Mutations of a helical minibinder against MGME1

The binder covers a surface of human mitochondrial genome maintenance exonuclease 1 (MGME1) that runs from a helix bearing arginines and hydrophobic side chains, across a patch of proline and phenylalanine, to a histidine-bearing strand and a helix near the C terminus. All structures and binding outcomes described here are computed, and none is measured.

Target sequence: VPQNWFPIFNPERSDKPNASDPSVPLKIPLQRNVIPSVTRVLQQTMTKQQVFLLERWKQRMILELGEDGFKEYTSNVFLQGKRFHEALESILSPQETLKERDENLLKSGYIESVQHILKDVSGVRALESAVQHETLNYIGLLDCVAEYQGKLCVIDWKTSEKPKPFIQSTFDNPLQVVAYMGAMNHDTNYSFQVQCGLIVVAYKDGSPAHPHFMDAELCSQYWTKWLLRLEEYTEKKKNQ

Starting binder: SPLEELLKEIEYLLKIVEWLLKEAEELYKKGDPDFALYLARMALDLAEEAARLAEETGNPELIRRAKELIERAKELIEEIERALKK

Predicted structure:
Amino acid sequence: VPQNWFPIFNPERSDKPNASDPSVPLKIPLQRNVIPSVTRVLQQTMTKQQVFLLERWKQRMILELGEDGFKEYTSNVFLQGKRFHEALESILSPQETLKERDENLLKSGYIESVQHILKDVSGVRALESAVQHETLNYIGLLDCVAEYQGKLCVIDWKTSEKPKPFIQSTFDNPLQVVAYMGAMNHDTNYSFQVQCGLIVVAYKDGSPAHPHFMDAELCSQYWTKWLLRLEEYTEKKKNQ
Amino acid sequence: SPLEELLKEIEYLLKIVEWLLKEAEELYKKGDPDFALYLARMALDLAEEAARLAEETGNPELIRRAKELIERAKELIEEIERALKK
């Protein structure tokens, strides 16, 4: 049970569209500061099982590829992920219809993989936008806030080279989403709230992406787990 | 010794599989079958790897435990997949 409870939702805010909503998705810049990011909190509070599996995977990859080969591999995976997110931001931005898009960004298996999901996405409210929880003292950069099949969601896009899930990259996905959600719902840069989450796993080979929808009840359950991880992180830093 | 280190690795892999299956079962009961399926599939993949390694050692207890976990994981996956088809 977390010692410092804070609600994930803000009843003073609506998730419904209104005429005063901006026509261009929000993109709040991420500012450098001393408070931790969501991803850093999760990385610093991994379970022993997650750490063991991650280190075992690294050792096997280094044995197969060599240290330099492993560094090149991980750089390429990171670049592919970055390009995927850039392509999605371009596709989902209404301003890009007035600008020439980079056609090479749009030609990837990952983009093919999410096409059927994108058909159900509308009403984009935010893209690649910073969130800050001033009370709980953490920051993040969310991928997208939009409606999915009529429900306003924080949407997080993930890449997977193979259809098999990978514990080091997937176990904490719901916590990441709800951490962004809770911060956004109480961030003064935003005037609305979001109560649902969507995690979309895209595949390099273009296979149909896997959606993972989280309603408000699930988000509340995962929010409690996030608060425990944040508390664990805070306690570790006090002892340093 | 290399054999002792391998046996310890297999033992720990089996404990991780048990942990993942418990987490997946809990998630399934709490109404997150999509994430439960991810964890159950991770558990199956690891259990199959643990079984392969255990066969190399010839240790009958480790082989038995790995095969039991494979079956447990397969049963959970089938149950979750049926629920998701509805």
């Amino acid at each position: 049970v977390p010692q410092n409870w804070f609600p994930i939702f803000n009843p003073e805010r609506s998730d419904k569209p209104n005429a005063s909503d901006p026509s261009v998705p929000l993109k709040i810049p991420l500012q450098r500061n001393v408070i931790p990011s969501v991803t850093r909190v999760l990385q610093q509070t991994m379970t022993k099982q997650q750490v063991f599996l991650l280190e075992r995977w690294k050792q096997r990859m280094i044995l197969e590829l060599g240290e330099d080969g492993f560094k090149e591999y991980t750089s390429n995976v990171f670049l592919q992920g970055k390009r995927f997110h850039e392509a999605l931001e371009s596709i989902l931005s209404p301003q890009e219809t007035l600008k020439e898009r980079d056609e090479n960004l749009l030609k990837s298996g990952y983009i093919e993989s999410v096409q059927h999901i994108l058909k159900d996405v509308s009403g984009v409210r935010a893209l690649e936008s910073a969130v800050q929880h001033e009370t709980l003292n953490y920051i993040g950069l969310l991928d997208c806030v939009a409606e999915y099949q009529g429900k306003l969601c924080v949407i997080d896009w993930k890449t997977s080279e193979k259809p098999k899930p990978f514990i080091q990259s997937t176990f904490d996905n719901p916590l990441q989403v709800v951490a962004y959600m809770g911060a956004m719902n109480h961030d003064t840069n935003y005037s609305f709230q979001v109560q649902c989450g969507l995690i979309v796993v895209a595949y390099k080979d273009g296979s149909p992406a896997h959606p993972h929808f989280m309603d408000a009840e699930l988000c509340s359950q995962y929010w409690t787990k996030w608060l425990l991880r944040l508390e664990e992180y805070t306690e570790k830093k006090k002892n340093q | 010794s290399p054999l002792e280190e391998l046996l310890k690795e297999i033992e720990y892999l089996l404990k991780i599989v048990e942990w993942l299956l418990k987490e997946a079962e809990e998630l399934y009961k709490k109404g997150d079958p999509d994430f439960a399926l991810y964890l159950a599939r991770m558990a199956l993949d690891l259990a199959e790897e643990a079984a392969r390694l255990a066969e190399e050692t010839g240790n009958p207890e480790l082989i038995r435990r790995a095969k039991e976990l494979i079956e447990r994981a397969k049963e959970l996956i089938e149950e979750i997949e049926r629920a998701l088809k509805k």

Each step mutates the baseline, meaning the best binder so far.

Step 1 is Glu9Gln/Gly31Phe/Tyr38Ile. Glu9, in the binder's first helix, forms a salt bridge with target Arg56; Gly31, in the following loop, grazes target Leu218; and Tyr38, in the second helix, rests on target Pro165. The variant slightly underperforms in silico. Phe31 reaches target Leu218, Gln221, Tyr222 and Lys225, but losing the salt bridge and the proline contact may outweigh that gain.

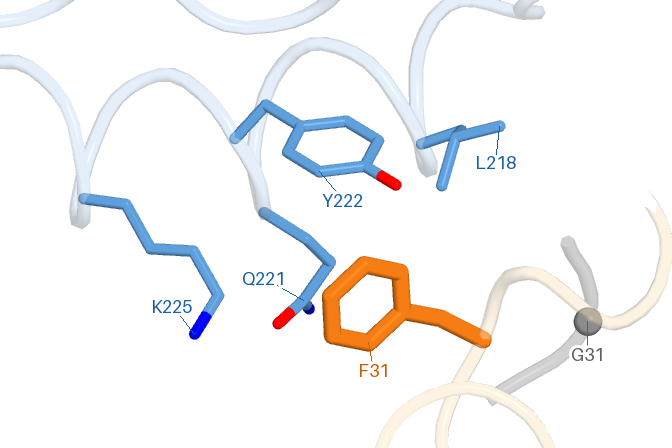
Gly31Phe beside target Leu218, Gln221, Tyr222 and Lys225, with the old side chain gray, the new one orange and target residues blue. The close-ups each come from a single predicted structure, whose polar contacts are dashed; the text counts only contacts that most of the models share.

Step 2, Glu23Leu/Asp34Glu/Phe35Leu, replaces a first-helix glutamate without a stable partner, an aspartate against target His212, and a phenylalanine against target Phe171, Pro174 and His212. It is predicted to be severely damaging. The binder cannot be placed reliably, so new contacts are unknown; loss of the central aromatic ring is one possible cause.

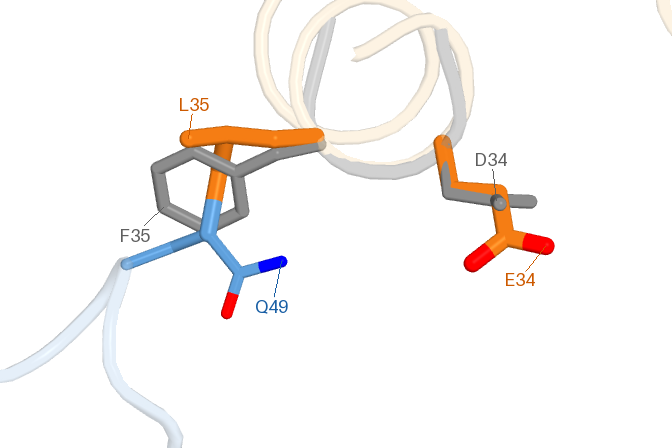
Phe35Leu and Asp34Glu with target Gln49, the old binder superimposed on the new pose.

Step 3 is Asp32Asn/Tyr38Trp. The loop aspartate hydrogen-bonds to target His212 and Tyr222, while the tyrosine meets target Pro165. This design is predicted to bind more weakly. Trp38 spreads over more of the target, including Ile199 and Val201, but Asn32 trades both hydrogen bonds for one to target Gln221, which may loosen the loop's hold.

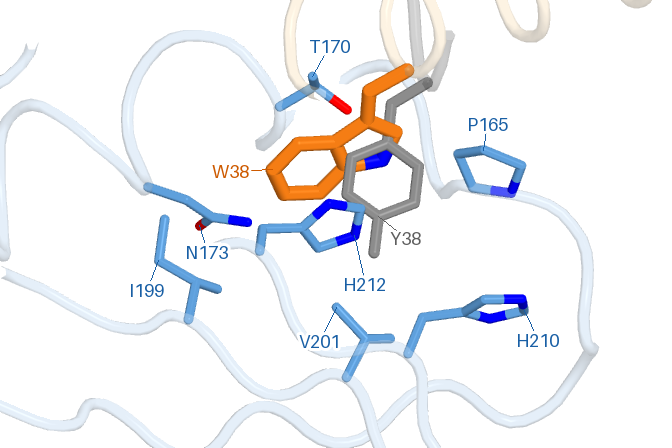
Tyr38Trp among target residues including Pro165, Thr170, Ile199, Val201 and His212.

In step 4, Lys30Met/Asp34Trp/Tyr38Trp, the outgoing lysine, at the end of the first helix, brushes target Leu218 and Gln221; the aspartate and tyrosine contact target His212 and Pro165, respectively. The combination is predicted to boost binding and becomes the baseline. Met30 lies against target Gln221, Tyr222 and Lys225, with a backbone hydrogen bond to Gln221. Trp34 packs against and hydrogen-bonds to target His210, and Trp38 keeps the proline contact. Added nonpolar burial probably helps, though no single mutation can be credited.

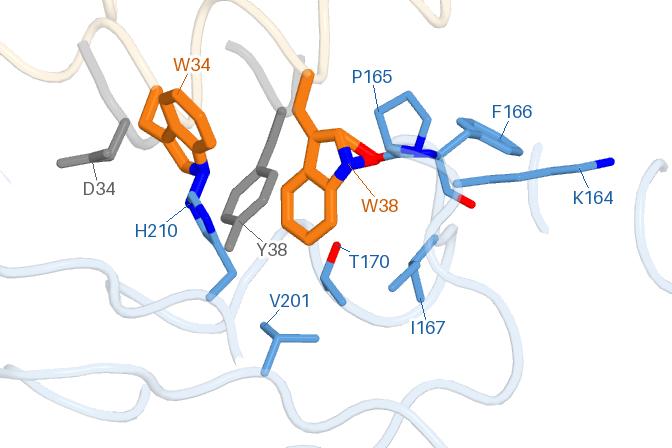
Tyr38Trp and Asp34Trp near target residues including Pro165, Val201 and His210.

Step 5 makes Asp32Asn alone, removing the charge from the residue bonded to target His212 and Tyr222. Predicted binding diminishes sharply. Asn32 retains both hydrogen bonds, suggesting that the carboxylate itself matters, perhaps as a stronger acceptor. Binder Trp34 also loses its bond to target His210.

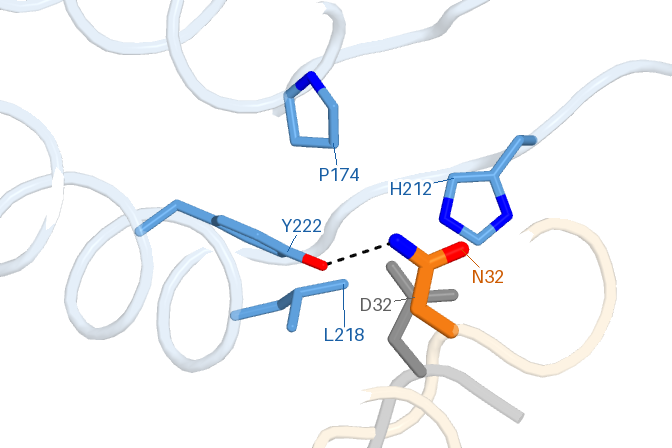
Asp32Asn with target Pro174, His212, Leu218 and Tyr222.

Step 6, Tyr12Gln/Met42Leu, changes a first-helix tyrosine on target Phe52 and a second-helix methionine on target Phe166 and Phe171. The pair is predicted to be harmless but offers no gain, so the baseline stands. Gln12 still meets target Phe52 and Leu42 settles on target Pro165, apparently providing comparable packing.

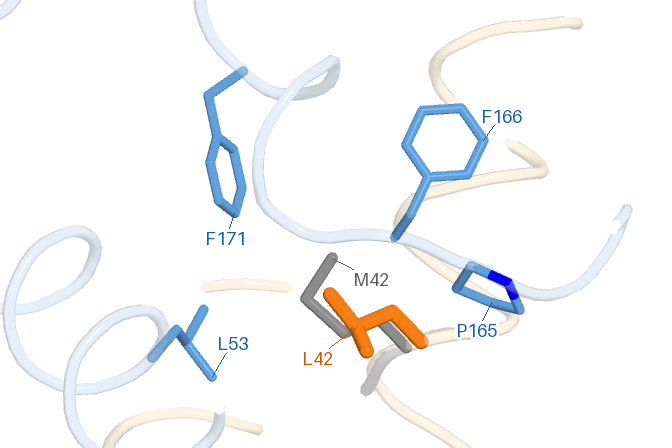
Met42Leu with target Leu53, Pro165, Phe166 and Phe171.

Step 7 is Arg41Tyr, at a second-helix position that only skims target Pro165. The mutation is predicted to be very harmful. Tyr41 finds no lasting partner, and binder Leu20 and Leu46 lose contact with target Phe171 and Arg56, respectively. These modest shifts do not explain so large an effect.

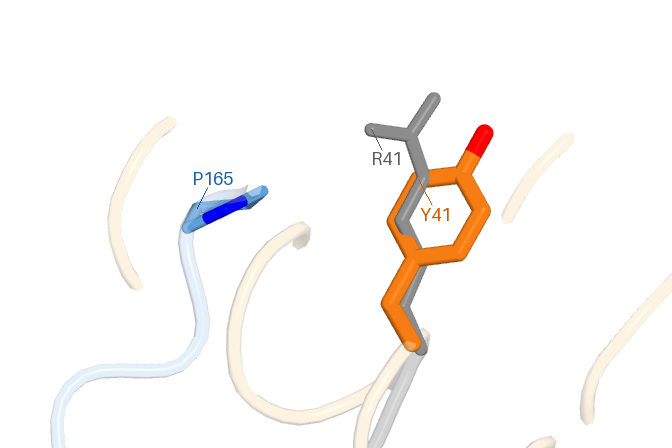
Arg41Tyr beside target Pro165.

Step 8, Ile16Ser/Leu46Phe, involves both helices: the isoleucine touches target Gln49, Phe52 and Leu53, and the leucine touches target Arg56. The result is predicted to bind more tightly and is carried forward. Ser16 keeps target Gln49 and Leu53, Phe46 also meets Leu53, and binder Trp19 gains target Thr47 and Gln50. Shrinking one side chain while enlarging the other may seat the binder better, but neither mutation is tested alone.

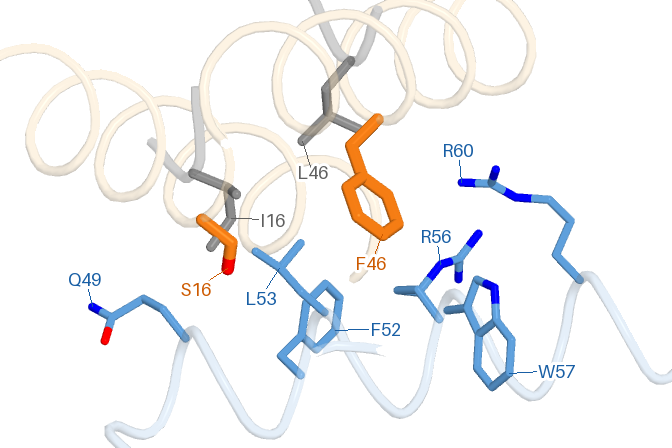
Ile16Ser and Leu46Phe with target Gln49, Phe52, Leu53, Arg56, Trp57 and Arg60.

Step 9, Ser16Asn, alters the serine now lying against target Gln49 and Leu53. It underperforms in silico. Asn16 adds a contact with target Phe52, but binder Trp19 leaves target Thr47 and binder Glu26 loses its salt bridge to target Lys225. The larger polar group may fit poorly here and shift the binder.

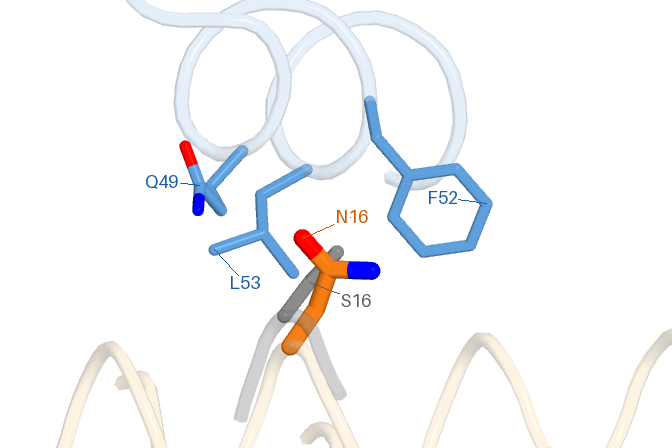
Ser16Asn facing target Gln49, Phe52 and Leu53.

Step 10 is Glu9Leu/Tyr12Glu/Lys15Glu. Glu9 pairs with target Arg56, both Glu9 and Tyr12 touch target Phe52, and Lys15 has no consistent target contact. Predicted binding is essentially unchanged, and the baseline is kept. Positions 9 and 12 still meet Phe52, and Leu9 leans on Arg56, possibly compensating for the lost salt bridge.

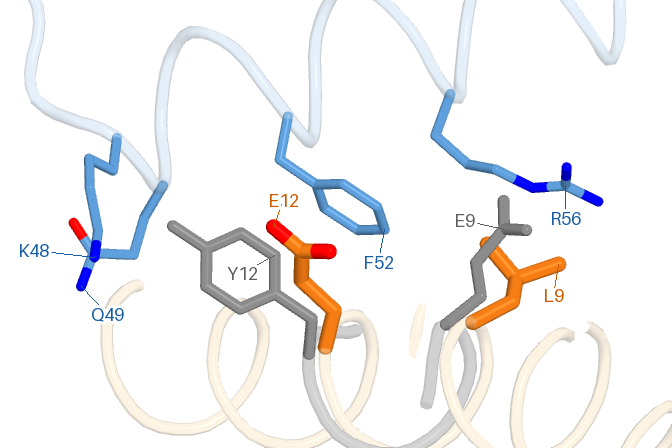
Glu9Leu and Tyr12Glu with target Lys48, Gln49, Phe52 and Arg56.

Step 11 is Tyr12Asp/Met30Lys/Trp38Phe. Tyr12 sits on target Phe52 and Met30 on target Gln221, Tyr222 and Lys225, whereas Trp38 now lacks a steady partner. The variant is predicted to bind far more weakly. Asp12 keeps its contact and Phe38 grazes the target, but Lys30 gives up the methionine's packing and backbone hydrogen bond. That loss, with a positive charge placed near target Lys225, is a plausible but unisolated cause.

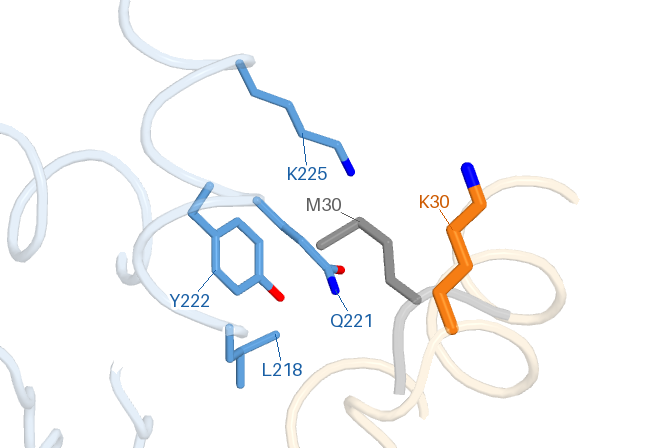
Met30Lys beside target Leu218, Gln221, Tyr222 and Lys225.

Step 12, Phe35Tyr, adds a hydroxyl to the ring lodged among target Asn173, Pro174, Ile199 and His212. It is predicted to be tolerated, without displacing the baseline. Tyr35 hydrogen-bonds to target Asn173 and the Thr170 backbone, which may only repay the cost of removing the hydroxyl from water.

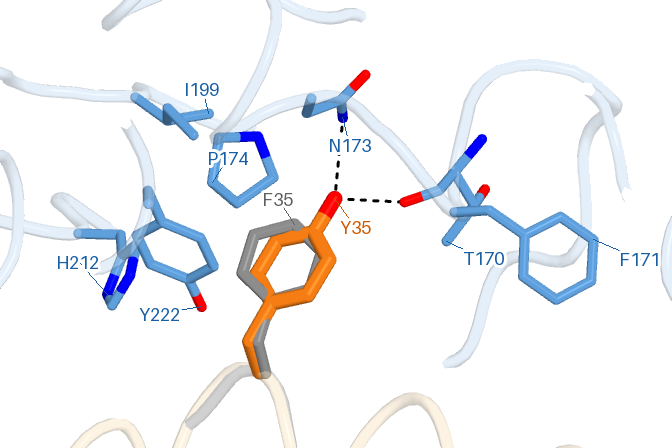
Phe35Tyr among target residues including Thr170, Asn173, Pro174 and His212.

Step 13, Phe35Tyr/Glu49Asp, repeats that mutation and shortens a second-helix glutamate that bridges target Arg56 and Arg60. The design performs on a par with the baseline in silico and is not retained. Tyr35 bonds to the target backbone at Thr170 and Phe171, and Asp49 keeps both salt bridges. Binder Trp34 loses packing against target Val201 and His212, perhaps offsetting any gain.

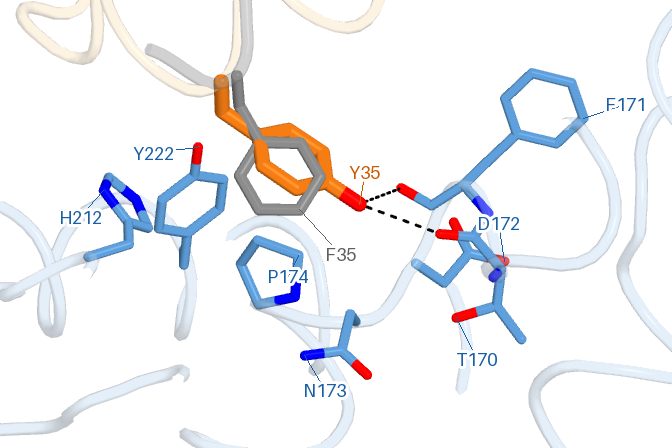
Phe35Tyr near target residues including Thr170, Phe171 and Pro174.

Step 14 applies Glu49Asp by itself to the partner of target Arg56 and Arg60. It is predicted to be slightly advantageous and is adopted. Asp49 preserves both salt bridges and also packs against Arg60, so the shorter acid may fit the arginine pair a little more snugly.

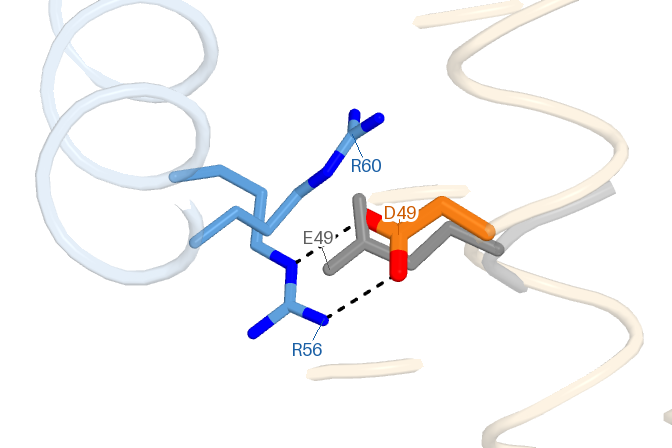
Glu49Asp with target Arg56 and Arg60.

The best design overall is that of step 14, carrying Ile16Ser/Lys30Met/Asp34Trp/Tyr38Trp/Leu46Phe/Glu49Asp. It is predicted to bind far more tightly than the starting binder, with a confidently modelled interface.

Final binder: SPLEELLKEIEYLLKSVEWLLKEAEELYKMGDPWFALWLARMALDFAEDAARLAEETGNPELIRRAKELIERAKELIEEIERALKK

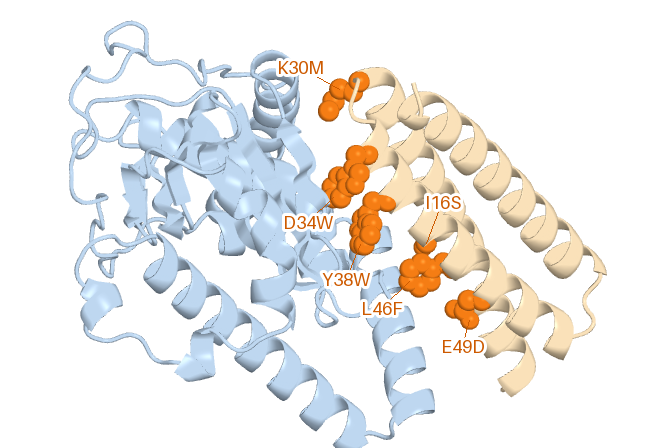
The final complex, with the target pale blue, the binder pale orange and mutated side chains as orange spheres.

The predictions favor a binder that engages three parts of this target. At the strand and C-terminal helix, they favor aspartate at binder position 32, bonded to target His212 and Tyr222, flanked by Met30 and Trp34, which are supported as a group with Trp38. In the center, they favor phenylalanine or tyrosine at position 35 against target Pro174, with binder Trp19, Leu20 and Leu39 covering target Phe171. Along the arginine-bearing helix, they favor small Ser16 paired with bulky Phe46, and an acid at position 49, marginally aspartate, facing target Arg56 and Arg60. Binder positions 9, 12 and 42 appear more permissive. The predictions argue against asparagine at 16 or 32, tyrosine at 41 and, less certainly because other mutations accompany them, lysine at 30 and leucine at 35.